Biochemist: How does a nanobody grip a surface crowded with carboxylates, where nonpolar patches are scattered and polar groups cost energy to strip of water? That is the problem at this site on a septum formation-related domain-containing protein from Actinomycetes.

The target sequence is MSLPLPRRLALAAAVATLAGGLSGCSLLPLGNNTSAFTMEVGQCVQVPDGDRVSRFETTECTAEHDAEVFHILKLTDSELPPESDLKEKAGNECADAFEGYIGTAYEESSLDIYTTYPTKTTWAIGDREVVCMATPLDHSKLTSSVKDSGM

The starting nanobody is EVQLVESGGGLVEAGGSLRLSCVASGLTFSRYSMAWFRQVPGQEREFVSHISNTGRSIYYADSVKGRFTISRDNAKNAMYLQMNELKPDDTAVYYCAAAFGSGFRGLRPNDYTFWGQGTQVTVSS

This is the structural model for those sequences.
């Protein structure tokens, strides 16, 4: 009389990892909420109202969206740079990277640049990224990726 | 060192005109959006007008639309504000401002990185 009540329960506990695995992983879609310092090139986002934007709602680039991430610079400074220096560095970095992604020089484009960069608060918790985003000059919504669009 | 220098302010009678200039140095002017703001003592800076780096996107505050015209000449590193049909309520210190891109917030002072020292415009009745 062999009785393996197989511990499919144990494997199901490992596989209830399956139930819990979907929960035990922070692999839930980040599609609705993405922190500014966890962004990736090619992400399409809504830009929330307010002066302190630290989270962006991601969406499919084929759905209406406000902006697309086209470049990210990782800051290596030991201390947060003065804000005016940071804004100027961010602007120049984003403008220099723009043509390679969009296919048209920033100065000739129908798109504009929106940047985020670390604040004192976010720097304290590890934010080191300048995020360059493309937005329409006329403040309309985008409905496709702007990569290689020539816009 | 970035510098923005306004000029062209002065005293003018109501109904008159003035042309303000802002000359920039120390930056690649063609990469910057520009704006005019104005301030009355004791009040916050008020948005007047914005012009994108290419000149292709222009916005005006409702209070000046139809009377004021913003323009830029990237070859001269200059931005202008033609002010017509001036009213006593237009009396203020006018500031030019510069930033990369206007984003969704190009109408607020916090969107701008560099500022001029201002030029006084006084409209008498």
């Amino acid at each position: 009389m062999s009785l393996p009540l197989p511990r499919r329960l144990a494997l199901a506990a490992a596989v209830a990892t399956l139930a819990g695995g979907l929960s035990g992983c922070s692999l839930l879609p980040l599609g609705n909420n993405t922190s500014a310092f966890t962004m990736e090139v090619g992400q399409c986002v809504q830009v929330p109202d307010g002066d302190r934007v630290s989270r962006f709602e991601t969406t499919e680039c084929t759905a209406e969206h406000d902006a697309e991430v086209f470049h990210i610079l990782k800051l290596t400074d030991s201390e947060l740079p003065p804000e005016s220096d940071l804004k100027e560095k961010a602007g120049n970095e984003c403008a220099d990277a723009f043509e390679g992604y969009i296919g048209t020089a920033y100065e000739e484009s129908s798109l504009d640049i929106y940047t985020t960069y670390p604040t004192k608060t976010t720097w304290a918790i590890g934010d080191r990224e300048v995020v360059c985003m493309a937005t329409p000059l006329d403040h309309s919504k985008l409905t496709s990726s702007v990569k290689d669009s020539g816009m | 060192e970035v510098q923005l220098v306004e000029s062209g302010g002065g005293l003018v009678e109501a109904g008159g005109s003035l042309r303000l200039s802002c000359v920039a140095s120390g930056l690649t002017f063609s990469r910057y959006s520009m704006a005019w703001f104005r301030q009355v003592p004791g009040q916050e800076r008020e948005f007047v007008s914005h012009i994108s780096n290419t000149g292709r996107s222009i916005y005006y505050a409702d209070s000046v639309k139809g009377r004021f015209t913003i323009s830029r000449d990237n070859a001269k590193n200059a931005m202008y504000l033609q002010m017509n049909e001036l009213k006593p309520d237009d009396t203020a210190v006018y500031y030019c401002a510069a930033a990369f891109g206007s984003g969704f917030r190009g109408l607020r002072p916090n969107d701008y990185t560099f500022w001029g020292q201002g030029t006084q415009v006084t409209v008498s009745s």

Structural biologist: Every structure and outcome here is computed, not measured. Numbering runs sequentially along each chain, not by an antibody scheme. At the start, binder Arg31, Arg105 and Arg108 pair with target carboxylates, while binder Phe100 and Phe104 cover separate patches.

Biochemist: What does F104R in CDR3 do?

Structural biologist: Predicted affinity is about unchanged, so the starting design stays. The phenylalanine lies against target Val47, Asp66 and Thr135, whereas arginine hydrogen-bonds to Thr135 and His139. Some CDR2 contacts also go, and the gains and losses seem to cancel.

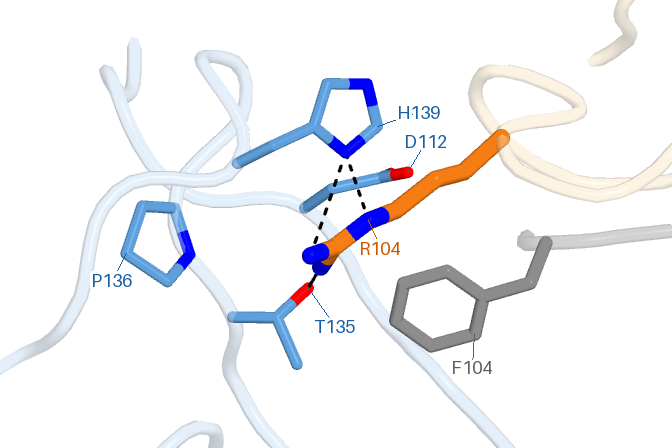
F104R near target Asp112, Thr135, Pro136 and His139, with the old side chain gray, the new one orange and target residues blue. These views use one predicted model apiece and draw its polar contacts as dashes; only those that persist from model to model count as bonds in the text.

Biochemist: And G101D, in the same loop?

Structural biologist: Predicted affinity falls sharply. The glycine's backbone hydrogen-bonds to target Tyr106, but with aspartate no reliable complex emerges. Added bulk and a negative charge near target Asp112 are plausible causes.

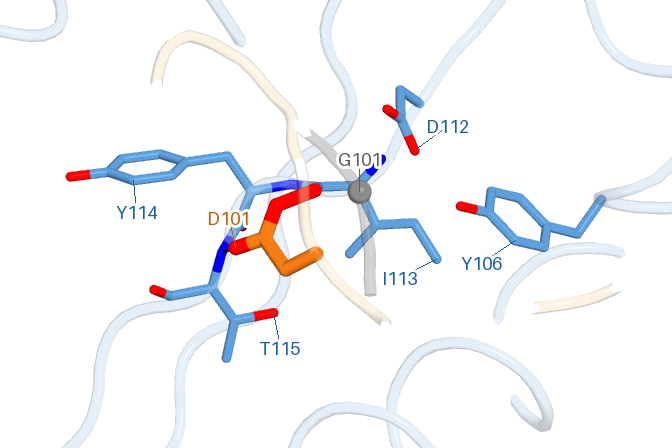
G101D with target Tyr106, Asp112, Ile113, Tyr114 and Thr115.

Biochemist: What about F100P next door?

Structural biologist: It is predicted to diminish binding greatly. Phe100 rests on target Gly91, Asn92, Ala95 and Tyr106, and the proline variant cannot be placed with confidence. Proline probably covers too little of that helical patch and constrains the loop.

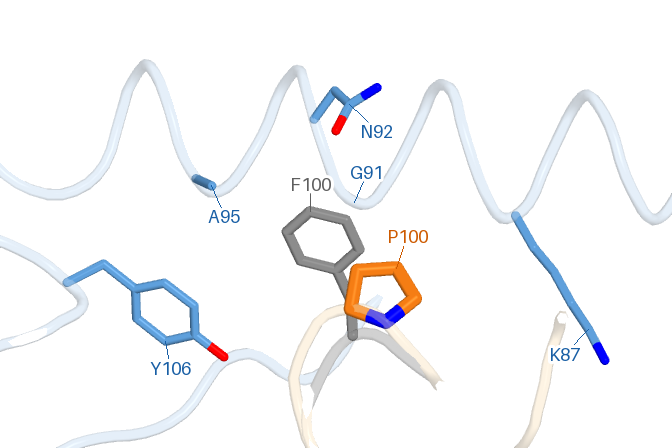
F100P with target Lys87, Gly91, Asn92, Ala95 and Tyr106.

Biochemist: How does N53L in CDR2 fare?

Structural biologist: Predicted affinity falls steeply. Asn53 sits against target Tyr106, while leucine yields no trustworthy binding arrangement. Perhaps a purely nonpolar side chain suits the surrounding polar groups poorly.

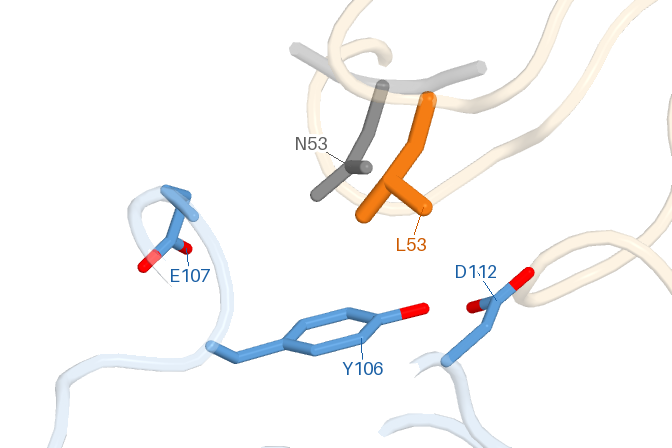
N53L with target Tyr106, Glu107 and Asp112.

Biochemist: And N53R at that position?

Structural biologist: Predicted affinity holds level, and the starting design remains. Arginine keeps the contact with target Tyr106, hydrogen-bonds to the backbone of Tyr106, Ser109 and Leu111, and forms a salt bridge with Asp112. Neighbouring binder residues lose contacts, which may offset this. Length alone seems not to be leucine's problem.

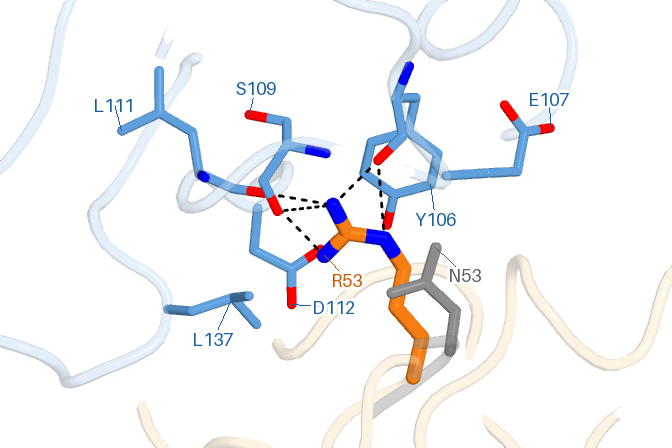
N53R with target Tyr106, Glu107, Ser109, Leu111, Asp112 and Leu137.

Biochemist: What comes of T54N?

Structural biologist: Predicted affinity rises markedly, making this the best design so far. Threonine only leans on target Glu107, but asparagine hydrogen-bonds to the backbone of Glu107 and Ser109. Its amide plausibly has the reach to satisfy that exposed main chain. Binder Phe104 also gains contact with target His139.

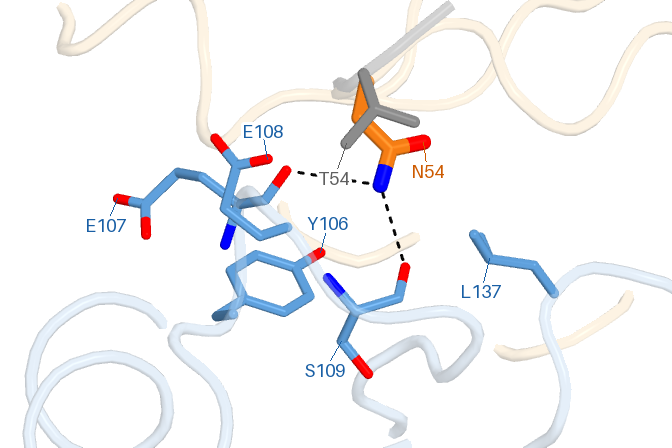
T54N with target Tyr106, Glu107, Glu108, Ser109 and Leu137.

Biochemist: With that carried forward, what does S102L in CDR3 do?

Structural biologist: Predicted affinity hardly moves, so the swap is left out. In this background serine only grazes target Asp112 and Ile113, and leucine grazes Ile113 and Tyr114. The larger side chain appears to find little to hold.

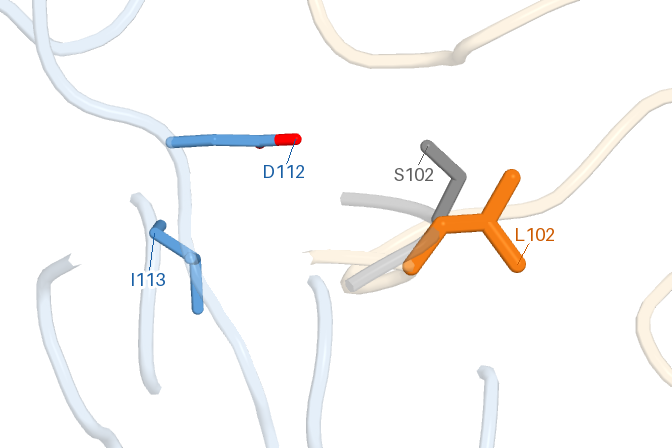
S102L with target Asp112 and Ile113.

Biochemist: And S52V in CDR2?

Structural biologist: That is predicted to diminish binding. Valine presses on target Leu137, which serine merely brushes, but binder Ser57 loses its own packing there, and Phe104 leaves target His139. The new contact may simply displace an existing one.

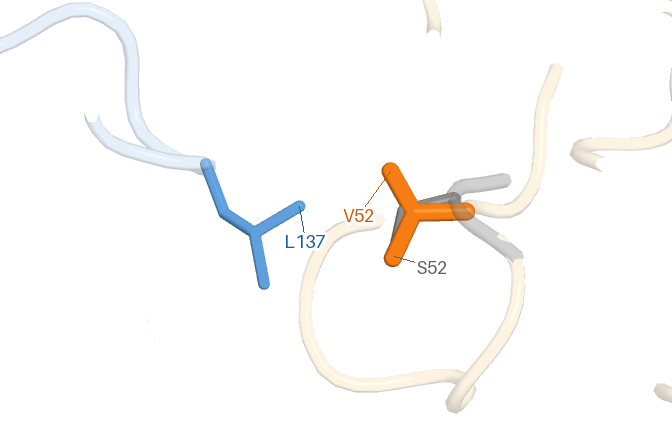
S52V with target Leu137.

Biochemist: How about T113Y, late in CDR3?

Structural biologist: Predicted affinity stays much the same, and threonine is retained. It touches target Ser84 and Lys87, whereas tyrosine meets only Lys87, so the ring brings no evident benefit.

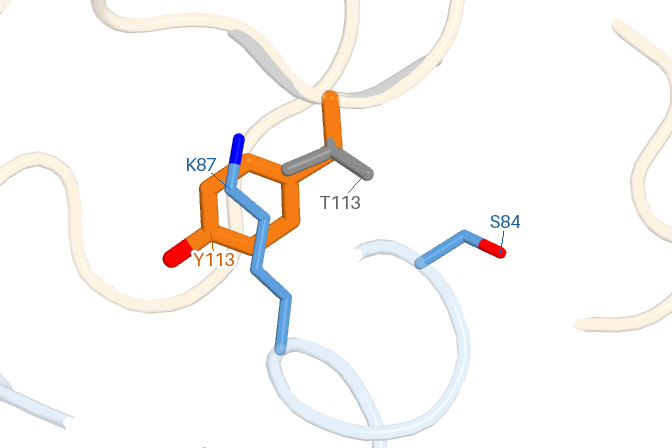
T113Y with target Ser84 and Lys87.

Biochemist: What happens with G101P?

Structural biologist: Predicted affinity falls. Glycine now lies lightly against target Tyr106 and residues 112 to 114. Proline packs against Gly91 and Ile113, but binder Phe104 loses target Val47 and His139, and binder Thr113 loses Lys87. Together with the aspartate trial, this suggests the loop needs glycine's smallness or flexibility.

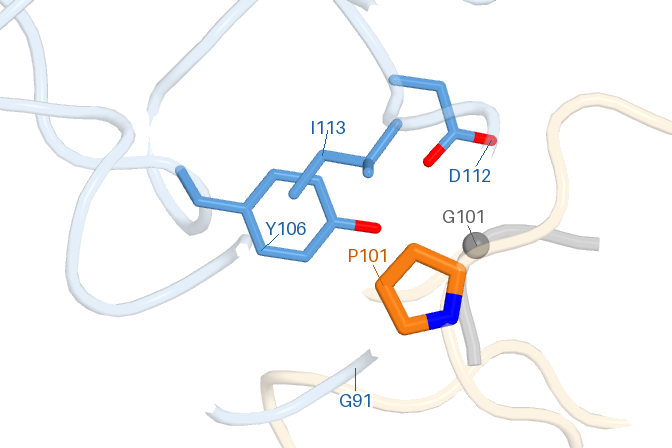
G101P with target Gly91, Tyr106, Asp112 and Ile113.

Biochemist: And F100L?

Structural biologist: This swap is predicted to boost binding and joins T54N in the best design so far. Leucine keeps the ring's contacts with target Gly91, Ala95 and Tyr106, though not Ile113. No new contact explains the gain. Leucine may just fit better, while keeping the reach and backbone freedom that proline lacks.

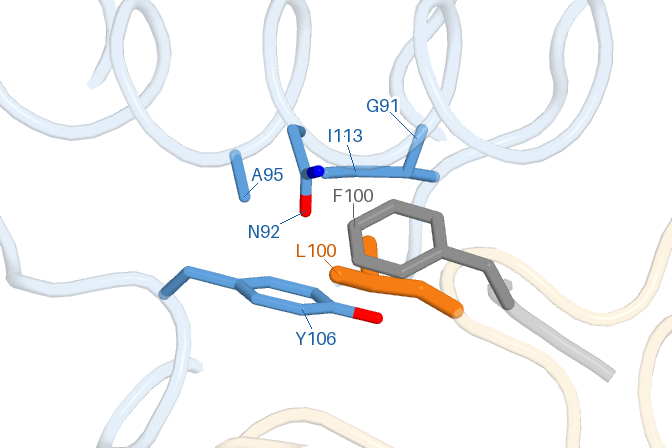
F100L with target Gly91, Asn92, Ala95, Tyr106 and Ile113.

Biochemist: What does R105S in CDR3 do?

Structural biologist: It leaves predicted affinity roughly where it is, and arginine stays. The salt bridge to target Asp49 disappears, and serine only skims His139. That ion pair apparently contributes little, as is common for those exposed to water.

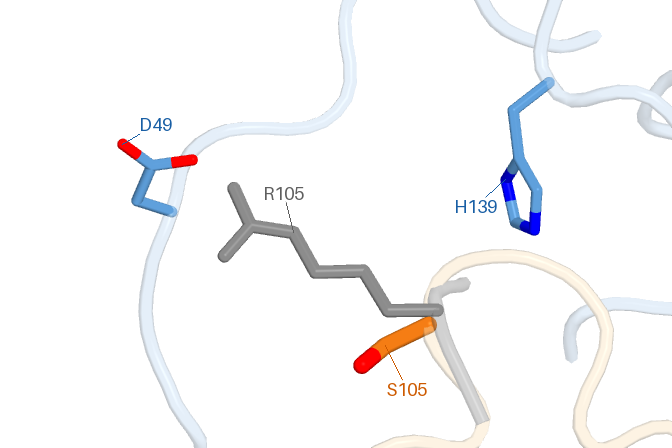
R105S with target Asp49 and His139.

Biochemist: How does S52F compare?

Structural biologist: Here predicted affinity falls. The ring turns serine's faint touch on target Leu137 into packing, but binder Asn54 and Arg56 lose hydrogen bonds to the target backbone at residues 107 to 109. As with valine, extra bulk seems to unsettle CDR2.

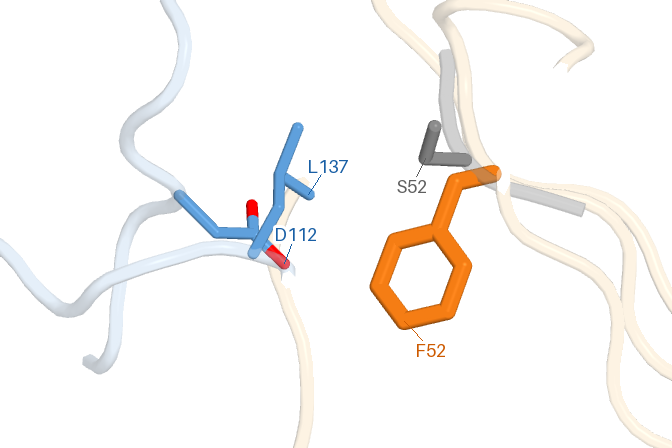
S52F with target Asp112 and Leu137.

Biochemist: What about S102L now, on top of T54N+F100L?

Structural biologist: Predicted affinity rises, and this becomes the best design so far. Where serine has only glancing contact with target Asp112 and Ile113, leucine's backbone hydrogen-bonds to Asp112. Binder Arg105 gains a bond to the backbone of target Thr115, although binder Ser57 and Tyr59 lose contacts. The earlier, neutral trial lacks only F100L, so the benefit may depend on how the two leucines seat the loop.

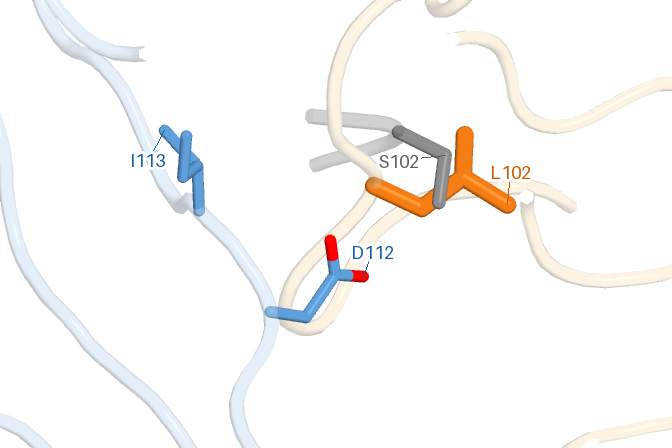
S102L with target Asp112 and Ile113.

Biochemist: And Y32V in CDR1?

Structural biologist: It is predicted to diminish binding. Tyrosine scarcely reaches target Asn92, and valine makes no stable contact. Although CDR2 regains contacts, binder Leu100 loses target Ala95 and Leu102 loses its bond to Asp112. The tyrosine may therefore brace CDR3.

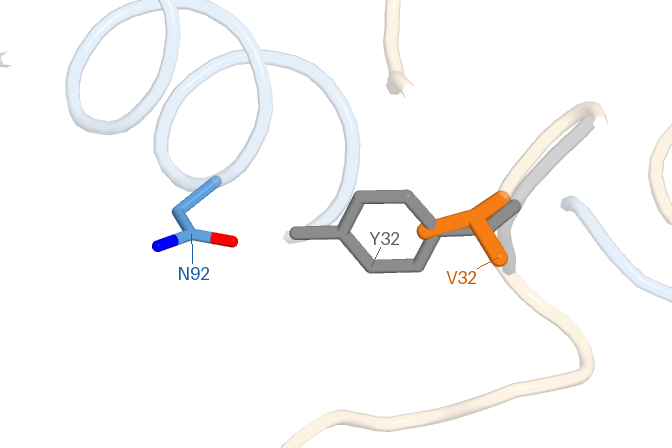
Y32V with target Asn92.

Biochemist: Which design comes out best overall?

Structural biologist: T54N+F100L+S102L, with a confidently modelled interface and predicted affinity far above the start.

Its sequence is EVQLVESGGGLVEAGGSLRLSCVASGLTFSRYSMAWFRQVPGQEREFVSHISNNGRSIYYADSVKGRFTISRDNAKNAMYLQMNELKPDDTAVYYCAAALGLGFRGLRPNDYTFWGQGTQVTVSS

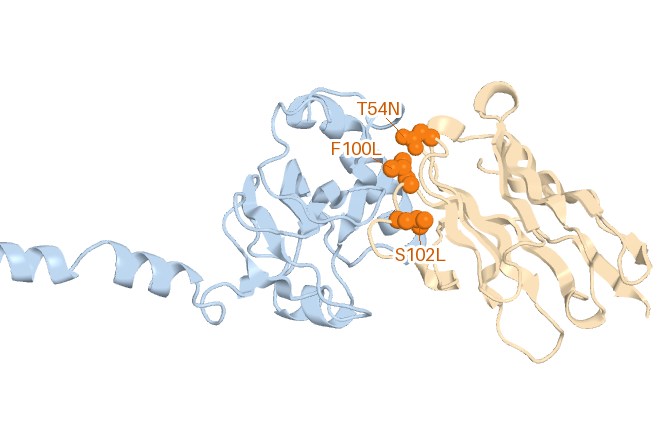
The whole final complex, with the target pale blue, the binder pale orange and side chains that differ from the start as orange spheres.

Biochemist: So what does this target want from a binder?

Structural biologist: The predictions favor hydrogen bonds to its backbone alongside well-fitted nonpolar contacts. In the binder, that means asparagine at 54 for the main chain of target Glu107 and Ser109, a polar residue at 53, and leucine at 100 on target Gly91, Ala95 and Tyr106. With Leu100 present, leucine is also favored at 102, where its backbone and that of Gly103 engage target Asp112.

Binder Phe104 covers target Val47, Asp66, Tyr114 and Thr135, though arginine is tolerated there. Binder Arg31 pairs with target Asp96 and Glu107, and Arg108 with Asp51, but neither is tested by a swap.

The predictions favor keeping binder Gly101, Ser52 and Tyr32, and avoiding proline at 100 or 101, aspartate at 101, leucine at 53 and nonpolar bulk at 52. Even on this acidic surface, adding an arginine brings no predicted gain at either position tried.